# Minibinder mutations against a twin-arginine translocation pathway signal protein

The target is a twin-arginine translocation pathway signal protein from Alphaproteobacteria.

Target sequence: MSALDRHGATIKQRDVIGIVDFSQASRTPRFHIVDVMSGRSQSLLVAHGRGSDPDHSGWVERFSNSPGSAASSAGAYLVGSGYSGKHGRSQRLIGLDPENSNAEKRAIVIHAASYVSDDIVRTTGKLGRSQGCFAVAQTAIMEVLGQLGPGRMIYAAKI

Starting binder sequence: VPGETPEERRRREAEIRARHYRILRLMLEQAREHRAAVIDPTIARLLERLARHYEREIAKVLAAQ

Folding the sequences together gives this model.
């Protein structure tokens, strides 16, 4: 039985969703968190994987599910358990689609990174790149993890 | 999957497709619910595009059966 089947009908999975629109450049706030209970939303910077943008154009050129690709993967993710790691507080992600089925094996997580900030955008016109994880600003990480707690979902694609 | 018979593979692949369909249906329902509630019109338009994207993905899954 999938994690979604255990959590998919709960009111918590319907209250807040995360949307990453990889049709936008990394300089654009493209990680949207939407709360149905309040009607409020916020839009945040998020980096993509080096393997998705080998020339560091700031644009996602391709997705990959392959271990070692360092690329972002498109698809639905279930937010899993939190932990503390090299990047501080982080959330594990479970890939729910064929296109991101290796997310756990690849250790794809939400974490903070210093190369994600408005200052970096101002000075370089783009963000740094991750190894495929969803990297957000250090000033944003606690809010992201609070809003998108375990059992909520994130969808990433070129929308 | 090593050691898997052709029938076992067909069953596993069918389960993967069915699960994928259920996930897409859930995401479509969530997009519509959030579209109806959201205040920011830019996000409302994003959620409309997202719902159409899910509709297209669902159509692909159904056509592949």
């Amino acid at each position: 039985m999938s994690a979604l089947d255990r959590h998919g009908a709960t009111i918590k999975q319907r209250d807040v969703i995360g949307i990453v629109d990889f049709s936008q450049a990394s300089r654009t706030p493209r990680f949207h968190i939407v709360d149905v209970m309040s009607g409020r939303s916020q839009s945040l910077l998020v980096a993509h994987g080096r393997g998705s943008d080998p020339d560091h154009s700031g644009w996602v050129e391709r997705f990959s599910n392959s271990p070692g690709s360092a690329a972002s993967s498109a698809g639905a993710y279930l937010v899993g358990s939190g932990y503390s790691g090299k990047h501080g507080r982080s959330q594990r992600l479970i890939g729910l689609d064929p296109e991101n089925s290796n997310a756990e094996k690849r250790a794809i997580v939400i974490h903070a990174a210093s190369y994600v900030s408005d200052d970096i955008v101002r000075t370089t016109g783009k963000l740094g790149r991750s190894q495929g994880c969803f990297a957000v600003a250090q000033t944003a990480i606690m809010e992201v993890l609070g809003q998108l707690g375990p059992g909520r979902m994130i969808y990433a694609a070129k929308i | 999957v090593p050691g898997e018979t052709p029938e076992e593979r067909r069953r596993r692949e069918a389960e993967i497709r069915a699960r994928h369909y259920r996930i897409l249906r859930l995401m479509l329902e969530q997009a519509r619910e959030h579209r109806a509630a959201v205040i920011d019109p830019t996000i409302a338009r994003l959620l409309e595009r997202l719902a159409r994207h899910y509709e297209r993905e669902i159509a692909k899954v159904l056509a592949a059966q």

All structures and binding effects described here come from computation rather than experiment.

## 1. L46->F

Binder L46, in helix 2, rests against target I19 and H32. L46->F is predicted to impair binding severely. The ring keeps target I19 but trades H32 for D21, A157 and I159, and the binder shifts, separating its H20 from target D97. Phenylalanine is probably too bulky for the original fit. The starting sequence remains the best design so far, and only mutations that improve on it are carried forward.

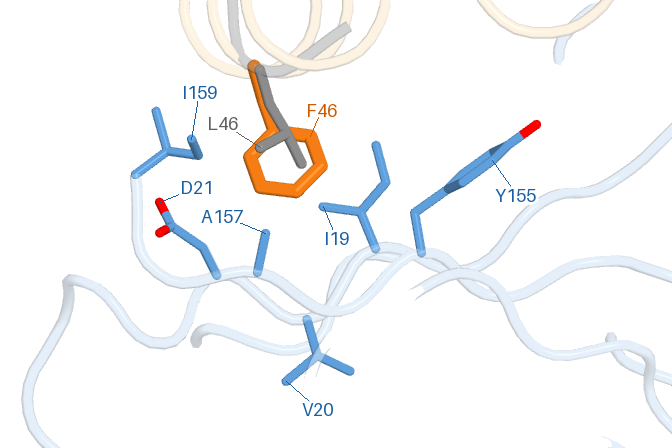
L46->F near target I19, D21, A157 and I159, with the old binder laid onto the new pose, the old side chain gray, the new one orange and target residues blue. Throughout, dashed lines are the polar contacts of just the one model drawn; some don't hold up in repeat predictions, and the text doesn't count them.

## 2. R19->S and E33->R

In binder helix 1, R19 only grazes target S2, and E33 only grazes target V36. Together, R19->S and E33->R are predicted to impair binding greatly. The variant cannot be placed reliably on the target. Such faint original contacts do not explain the loss, and neither mutation can be singled out.

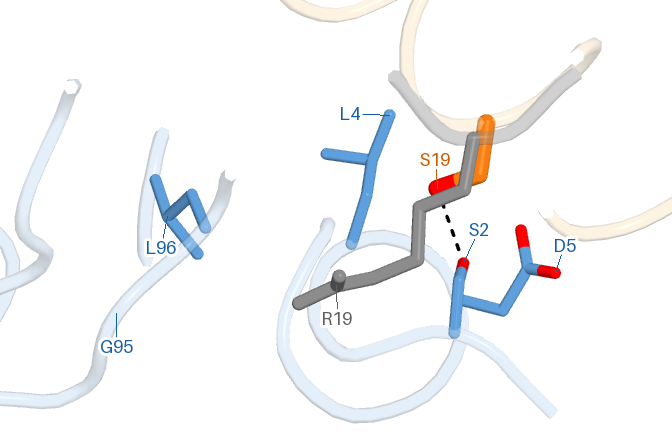
R19->S beside target S2, L4 and D5.

## 3. L46->D

L46->D puts a short acidic side chain where the binder's leucine meets target I19 and H32. The change is predicted to impair binding sharply, and no dependable bound structure emerges. A carboxylate is likely costly to bury against target I19 and may be repelled by nearby D21. Taken with the phenylalanine result, this suggests that the site needs both moderate size and nonpolar character.

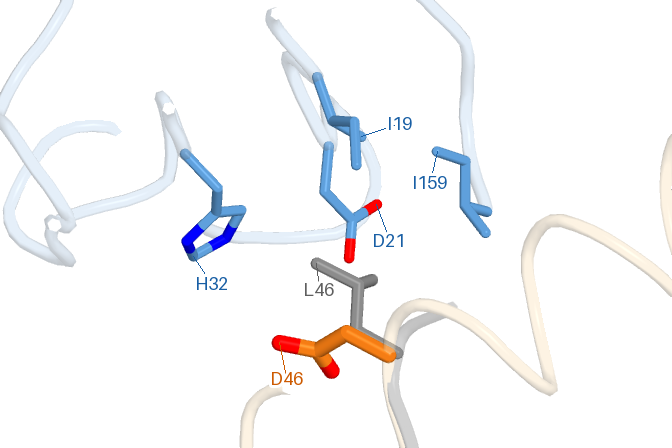
L46->D laid onto the earlier design's pose, with target I19, D21, H32 and I159.

## 4. I43->V

Binder I43, in helix 2, lies against target H32 and S41, and I43->V shortens it by one carbon. This is predicted to impair binding by a wide margin. Valine merely brushes target V34, G39 and S41. Binder H34 also loses target I17 and V34, and binder A37 loses target V36. The full reach of isoleucine may help seat this end of both helices.

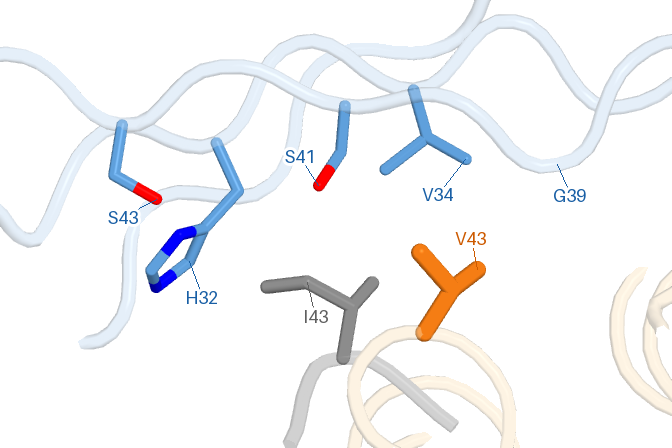
I43->V among target H32, V34, G39 and S41.

## 5. H20->Y

H20->Y enlarges a binder helix 1 residue that hydrogen-bonds to target D97 and leans on D97 and P98. The mutation is predicted to impair binding heavily. With the bound arrangement uncertain, no new contacts can be assigned. One possibility is that the longer ring fits poorly against this target loop.

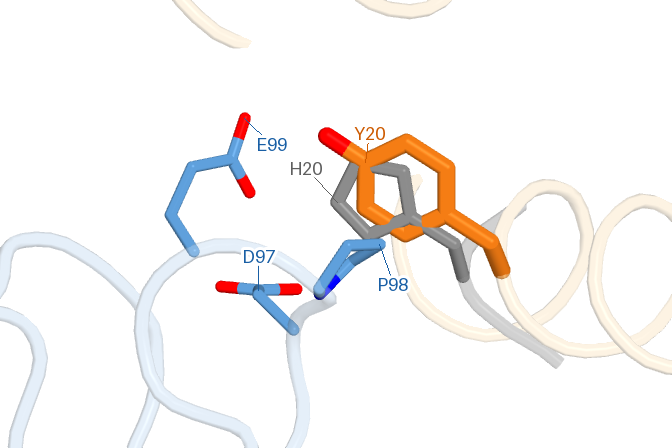
H20->Y next to target D97, P98 and E99.

## 6. I43->R and Y54->E

I43->R and Y54->E add charges to binder helix 2, where I43 touches target H32 and S41 and Y54 touches target Y155. The pair is predicted to impair binding severely, leaving no trustworthy model of the complex. Either charge could be hard to accommodate against the target's strands, but their effects cannot be separated.

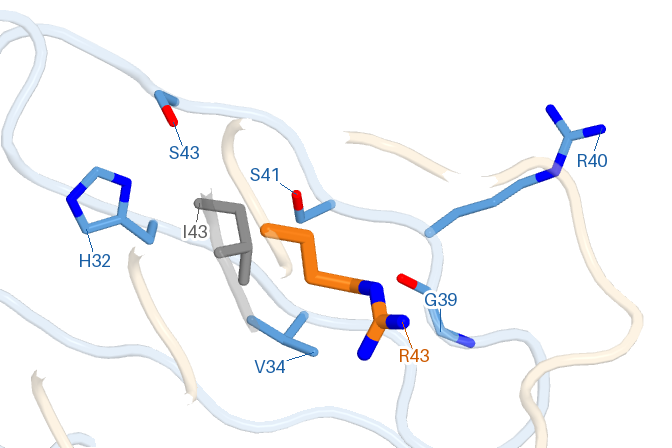
I43->R with target H32, V34, R40 and S41.

## 7. V38->Q

Binder V38 sits in the loop between the helices and contacts target V34. V38->Q is predicted to impair binding, though less drastically than the preceding mutations. Glutamine skims target V34, G39, R40 and S41, while binder I39 loses its packing against target G39 and binder L50 loses target I159. A longer, polar side chain seems to disturb the loop without finding a firm partner.

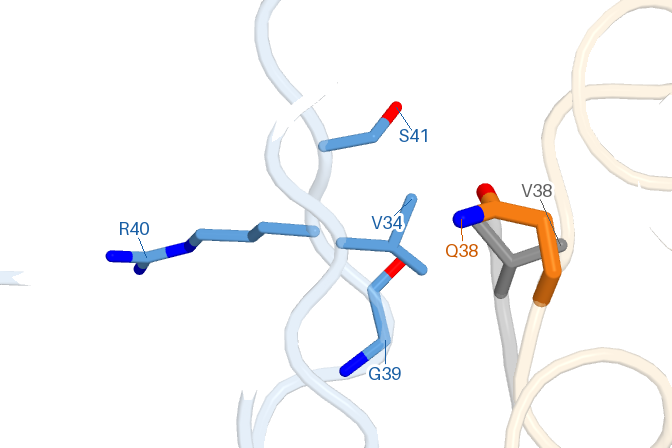
V38->Q near target V34, G39, R40 and S41.

## 8. I43->N

I43->N replaces the binder isoleucine that meets target H32 and S41 with a small amide. It is predicted to impair binding greatly, and the binder's placement becomes unclear. Asparagine offers less nonpolar surface and needs hydrogen-bond partners when buried. Given the valine result, both reach and hydrophobicity probably matter here.

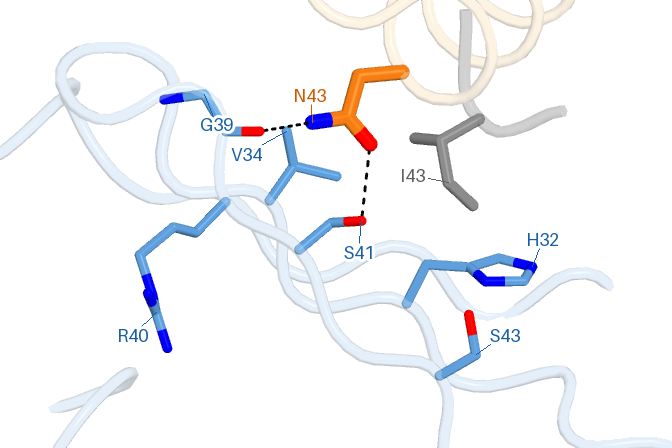
I43->N facing target H32, V34 and S41.

## 9. H20->N and H34->R

This variant changes two histidines of binder helix 1 through H20->N and H34->R. H20 contacts target D97 and P98, while H34 nestles among target I17, V34, D35 and V36 and hydrogen-bonds to the V34 backbone. The combination is predicted to impair binding sharply and yields no reliable complex. Arginine may fit badly where a compact ring sat, although the asparagine could also be responsible.

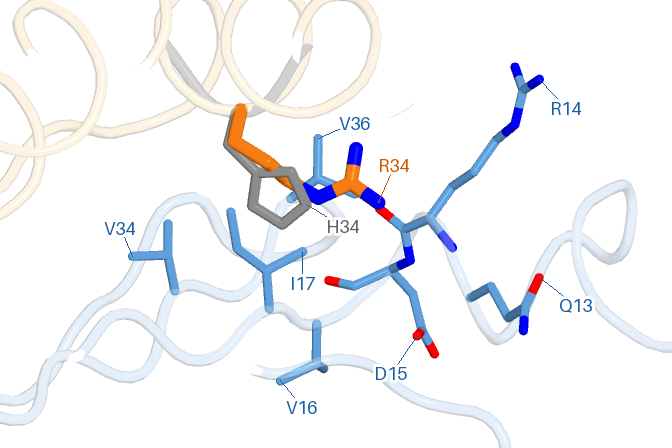
H34->R laid onto the earlier design's pose, with target R14, I17, V34 and V36.

## 10. I39->R

Binder loop residue I39 touches target G39, and their backbones share a hydrogen bond. I39->R is predicted to leave binding about the same and is not kept. Arginine preserves both interactions and adds a hydrogen bond to the backbone of target S38, a gain perhaps offset by the like charge of target R40. Binder H20 also loses target D97 and P98, suggesting that those contacts are not indispensable.

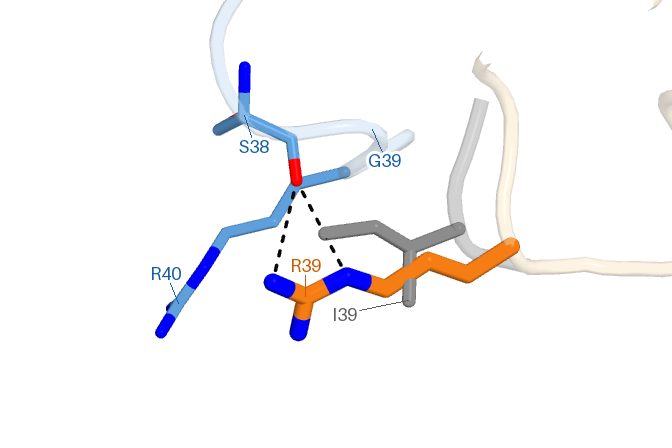
I39->R alongside target S38, G39 and R40.

## 11. I16->V and R49->D

I16->V trims a binder helix 1 residue in faint contact with target P98, and R49->D reverses the charge of a helix 2 residue that forms a salt bridge with target D21. Together they are predicted to impair binding heavily. Binder V16 grazes target D5, while binder D49 gives up the salt bridge, hydrogen-bonds to target Y155 and touches I159. An acid near target D21 is a plausible cause, though it is not tested alone.

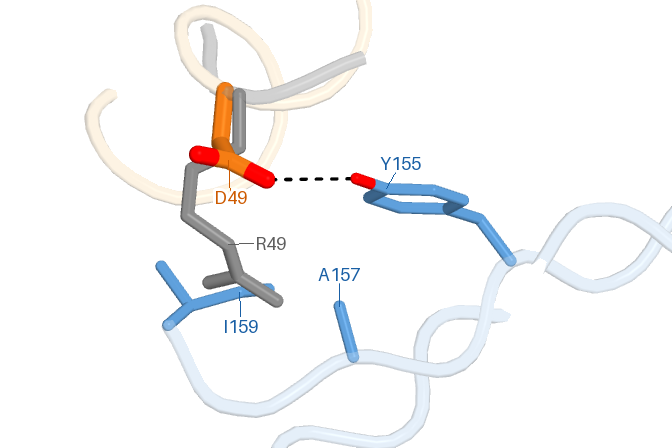
R49->D near target Y155, A157 and I159, with the old binder laid onto the new pose.

## 12. L26->K

Binder L26, in helix 1, makes a nonpolar contact with target M153. L26->K is predicted to impair binding severely. The lysine lies against target L4 instead, and the binder shifts, with its H20 losing target D97, its I23 losing target L96 and its H34 reaching target Y155. A charge on this hydrophobic face probably destabilizes the original arrangement.

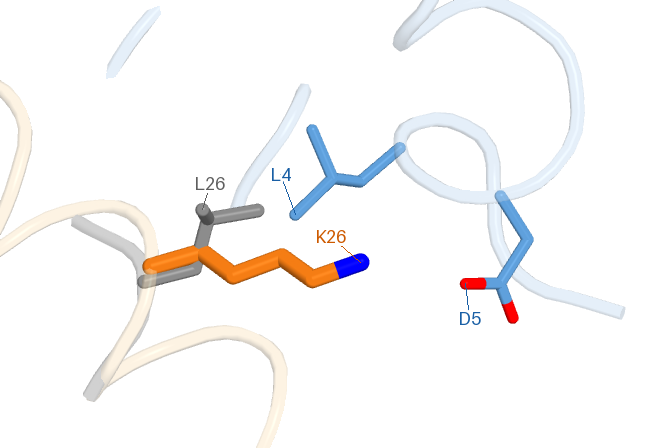
L26->K near target L4 and D5, with the old binder laid onto the new pose.

## 13. R19->T and L50->K

R19->T alters the binder's light contact with target S2, and L50->K replaces a helix 2 leucine set among target I19, Y155 and I159. This variant is predicted to impair binding greatly, and its position on the target is unresolved. Burying lysine among those hydrophobic side chains is likely unfavorable. However, R19 also changes in variant 2, so its loss may contribute both times.

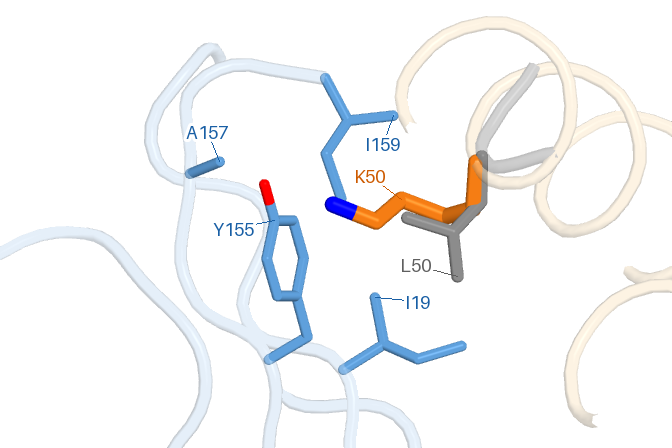
L50->K laid onto the earlier design's pose, with target I19, Y155, A157 and I159.

## 14. R49->L

R49->L removes the binder charge that pairs with target D21. On its own, it is predicted to impair binding sharply, with no convincing bound structure. Neither leucine nor the earlier aspartate can form that salt bridge, which suggests that a long, positive side chain is valuable here.

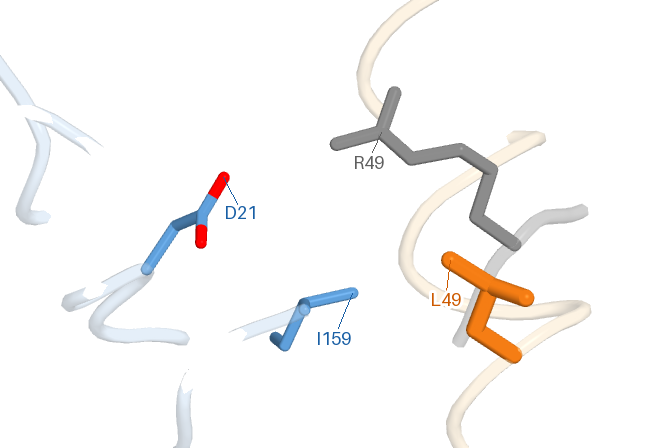
R49->L beside target D21 and I159.

## 15. Q30->M and V38->A

Binder Q30, in helix 1, lies against target R14 and I17, and binder V38 touches target V34. Q30->M with V38->A is predicted to improve binding, and this variant becomes the best design so far.

Methionine keeps target R14 and I17 and adds M153, while alanine just brushes target G39. Binder R19, L26 and M27 gain contacts with target L4, I11 and A76, respectively. The improvement comes despite binder H20 losing target D97 and binder R49 losing its salt bridge. Methionine plausibly suits the nonpolar patch at target I17 and M153 better than an amide does, but the smaller loop residue could also help the binder settle.

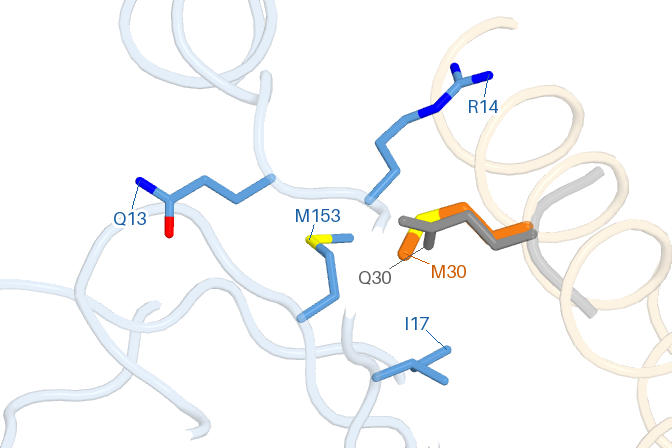
Q30->M with target R14, I17 and M153.

## 16. Y54->L

With M30 and A38 in place, Y54->L swaps the binder helix 2 ring that meets target Y155 for a smaller aliphatic side chain. It is predicted to improve binding greatly and is carried forward in the best design so far.

Leucine still contacts target Y155. Binder R49 regains its salt bridge with target D21, binder L50 returns to target I19, and binder H20 touches target D97 again. Some contacts go, including a salt bridge between binder R22 and target D5. The smaller side chain probably lets helix 2 sit better against the target's strands.

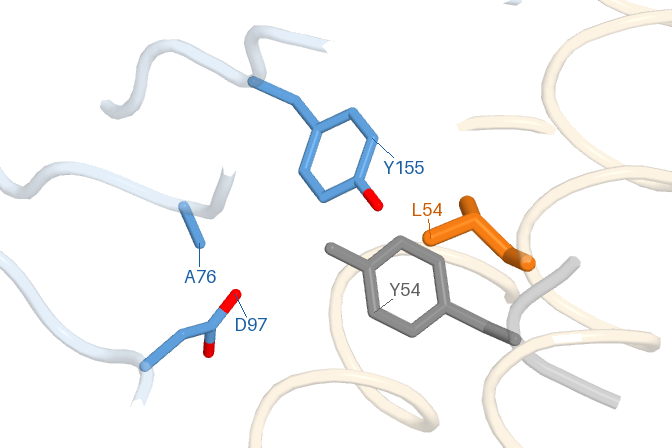
Y54->L near target A76, D97 and Y155.

## 17. H20->I and H34->M

H20->I and H34->M make two binder histidines nonpolar. In the best design so far, H20 touches target D97 and P98, while H34 hydrogen-bonds to the backbone of target R14 and contacts V16, I17, V34, D35 and V36. The pair is predicted to impair binding heavily and is dropped.

Isoleucine keeps only target P98. Methionine retains target I17, V34 and V36 but lacks the hydrogen bond, and binder I39 loses its backbone bond to target G39. The H34 ring may anchor the neighboring binder loop, although H34 is never mutated without H20.

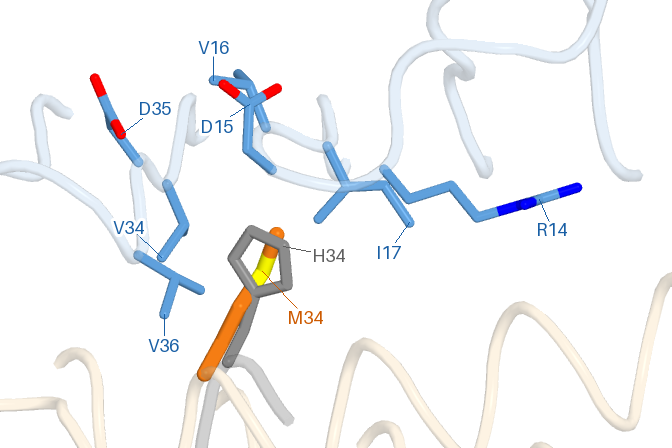
H34->M among target R14, V16, I17, V34, D35 and V36.

## 18. I39->V

I39->V shortens the binder loop residue that rests on target G39 and bonds to its backbone. Predicted binding is essentially unchanged, so isoleucine stays. Valine makes only a glancing contact with target G39, without the hydrogen bond, and binder I43 loses target H32. The rest of the interface appears able to absorb these losses.

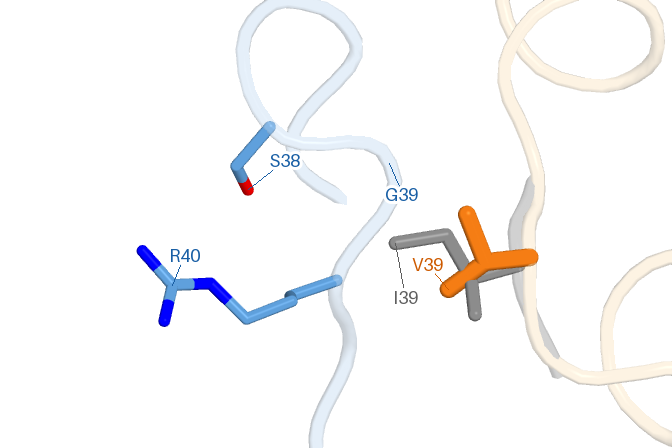
I39->V next to target S38, G39 and R40.

## 19. I39->K

I39->K places a long, positive side chain at the same binder position against target G39. It is predicted to make little difference to binding and is not adopted. Lysine keeps the contact and backbone bond with target G39 and, like arginine, hydrogen-bonds to the backbone of target S38. The similar results for arginine, valine and lysine suggest that side-chain identity matters little here.

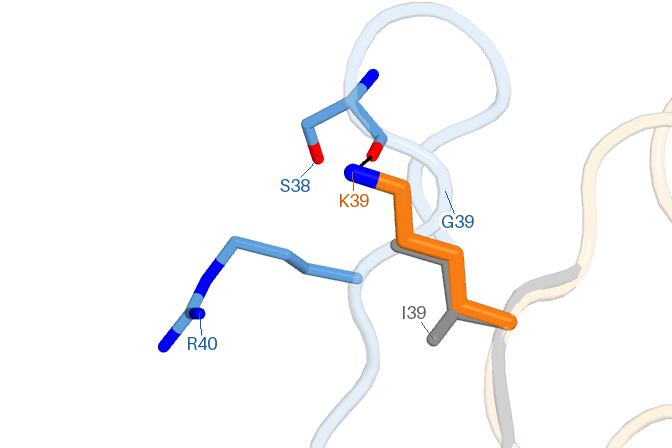
I39->K beside target S38, G39 and R40.

## The resulting design and what the target favors

The best design overall carries Q30->M, V38->A and Y54->L. It is predicted to bind far better than the start, with a confidently modelled interface.

Final binder sequence: VPGETPEERRRREAEIRARHYRILRLMLEMAREHRAAAIDPTIARLLERLARHLEREIAKVLAAQ

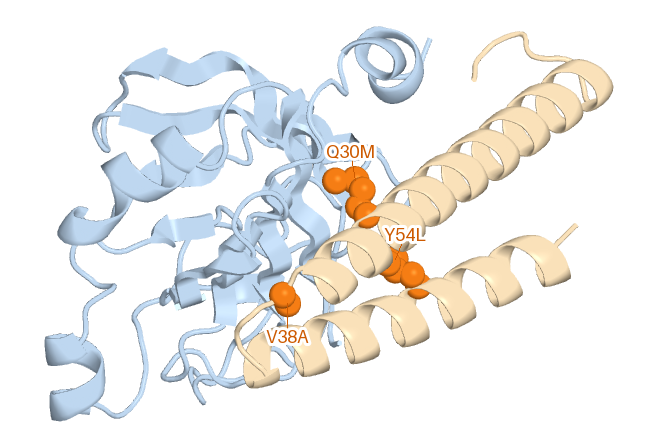
The whole final complex, with the target pale blue, the binder pale orange and side chains that differ from the start as orange spheres.

The predictions favor a hydrophobic face with closely fitted side chains. On binder helix 1, I23, L26, M27 and M30 cover target L4, L96, I11, I17 and M153. On helix 2, they favor isoleucine at 43, against target H32, V34 and S41, and leucines at 46, 50 and 54, along target I19 and Y155. Leucine in place of tyrosine at 54 is the clearest single gain.

Around this core, the predictions favor keeping binder R49 opposite target D21 and histidine at 20 beside target D97 and P98. Histidine at 34 also appears useful for combining packing with a backbone hydrogen bond, though the evidence there, as at 30 and 50, comes from paired mutations. In the binder loop, position 39 tolerates varied side chains, and 38 accepts alanine alongside M30.

The changes they disfavor are charged or polar groups in the binder's hydrophobic face, larger rings at 20 or 46, a shorter side chain at 43, glutamine at 38 and loss of the positive charge at 49.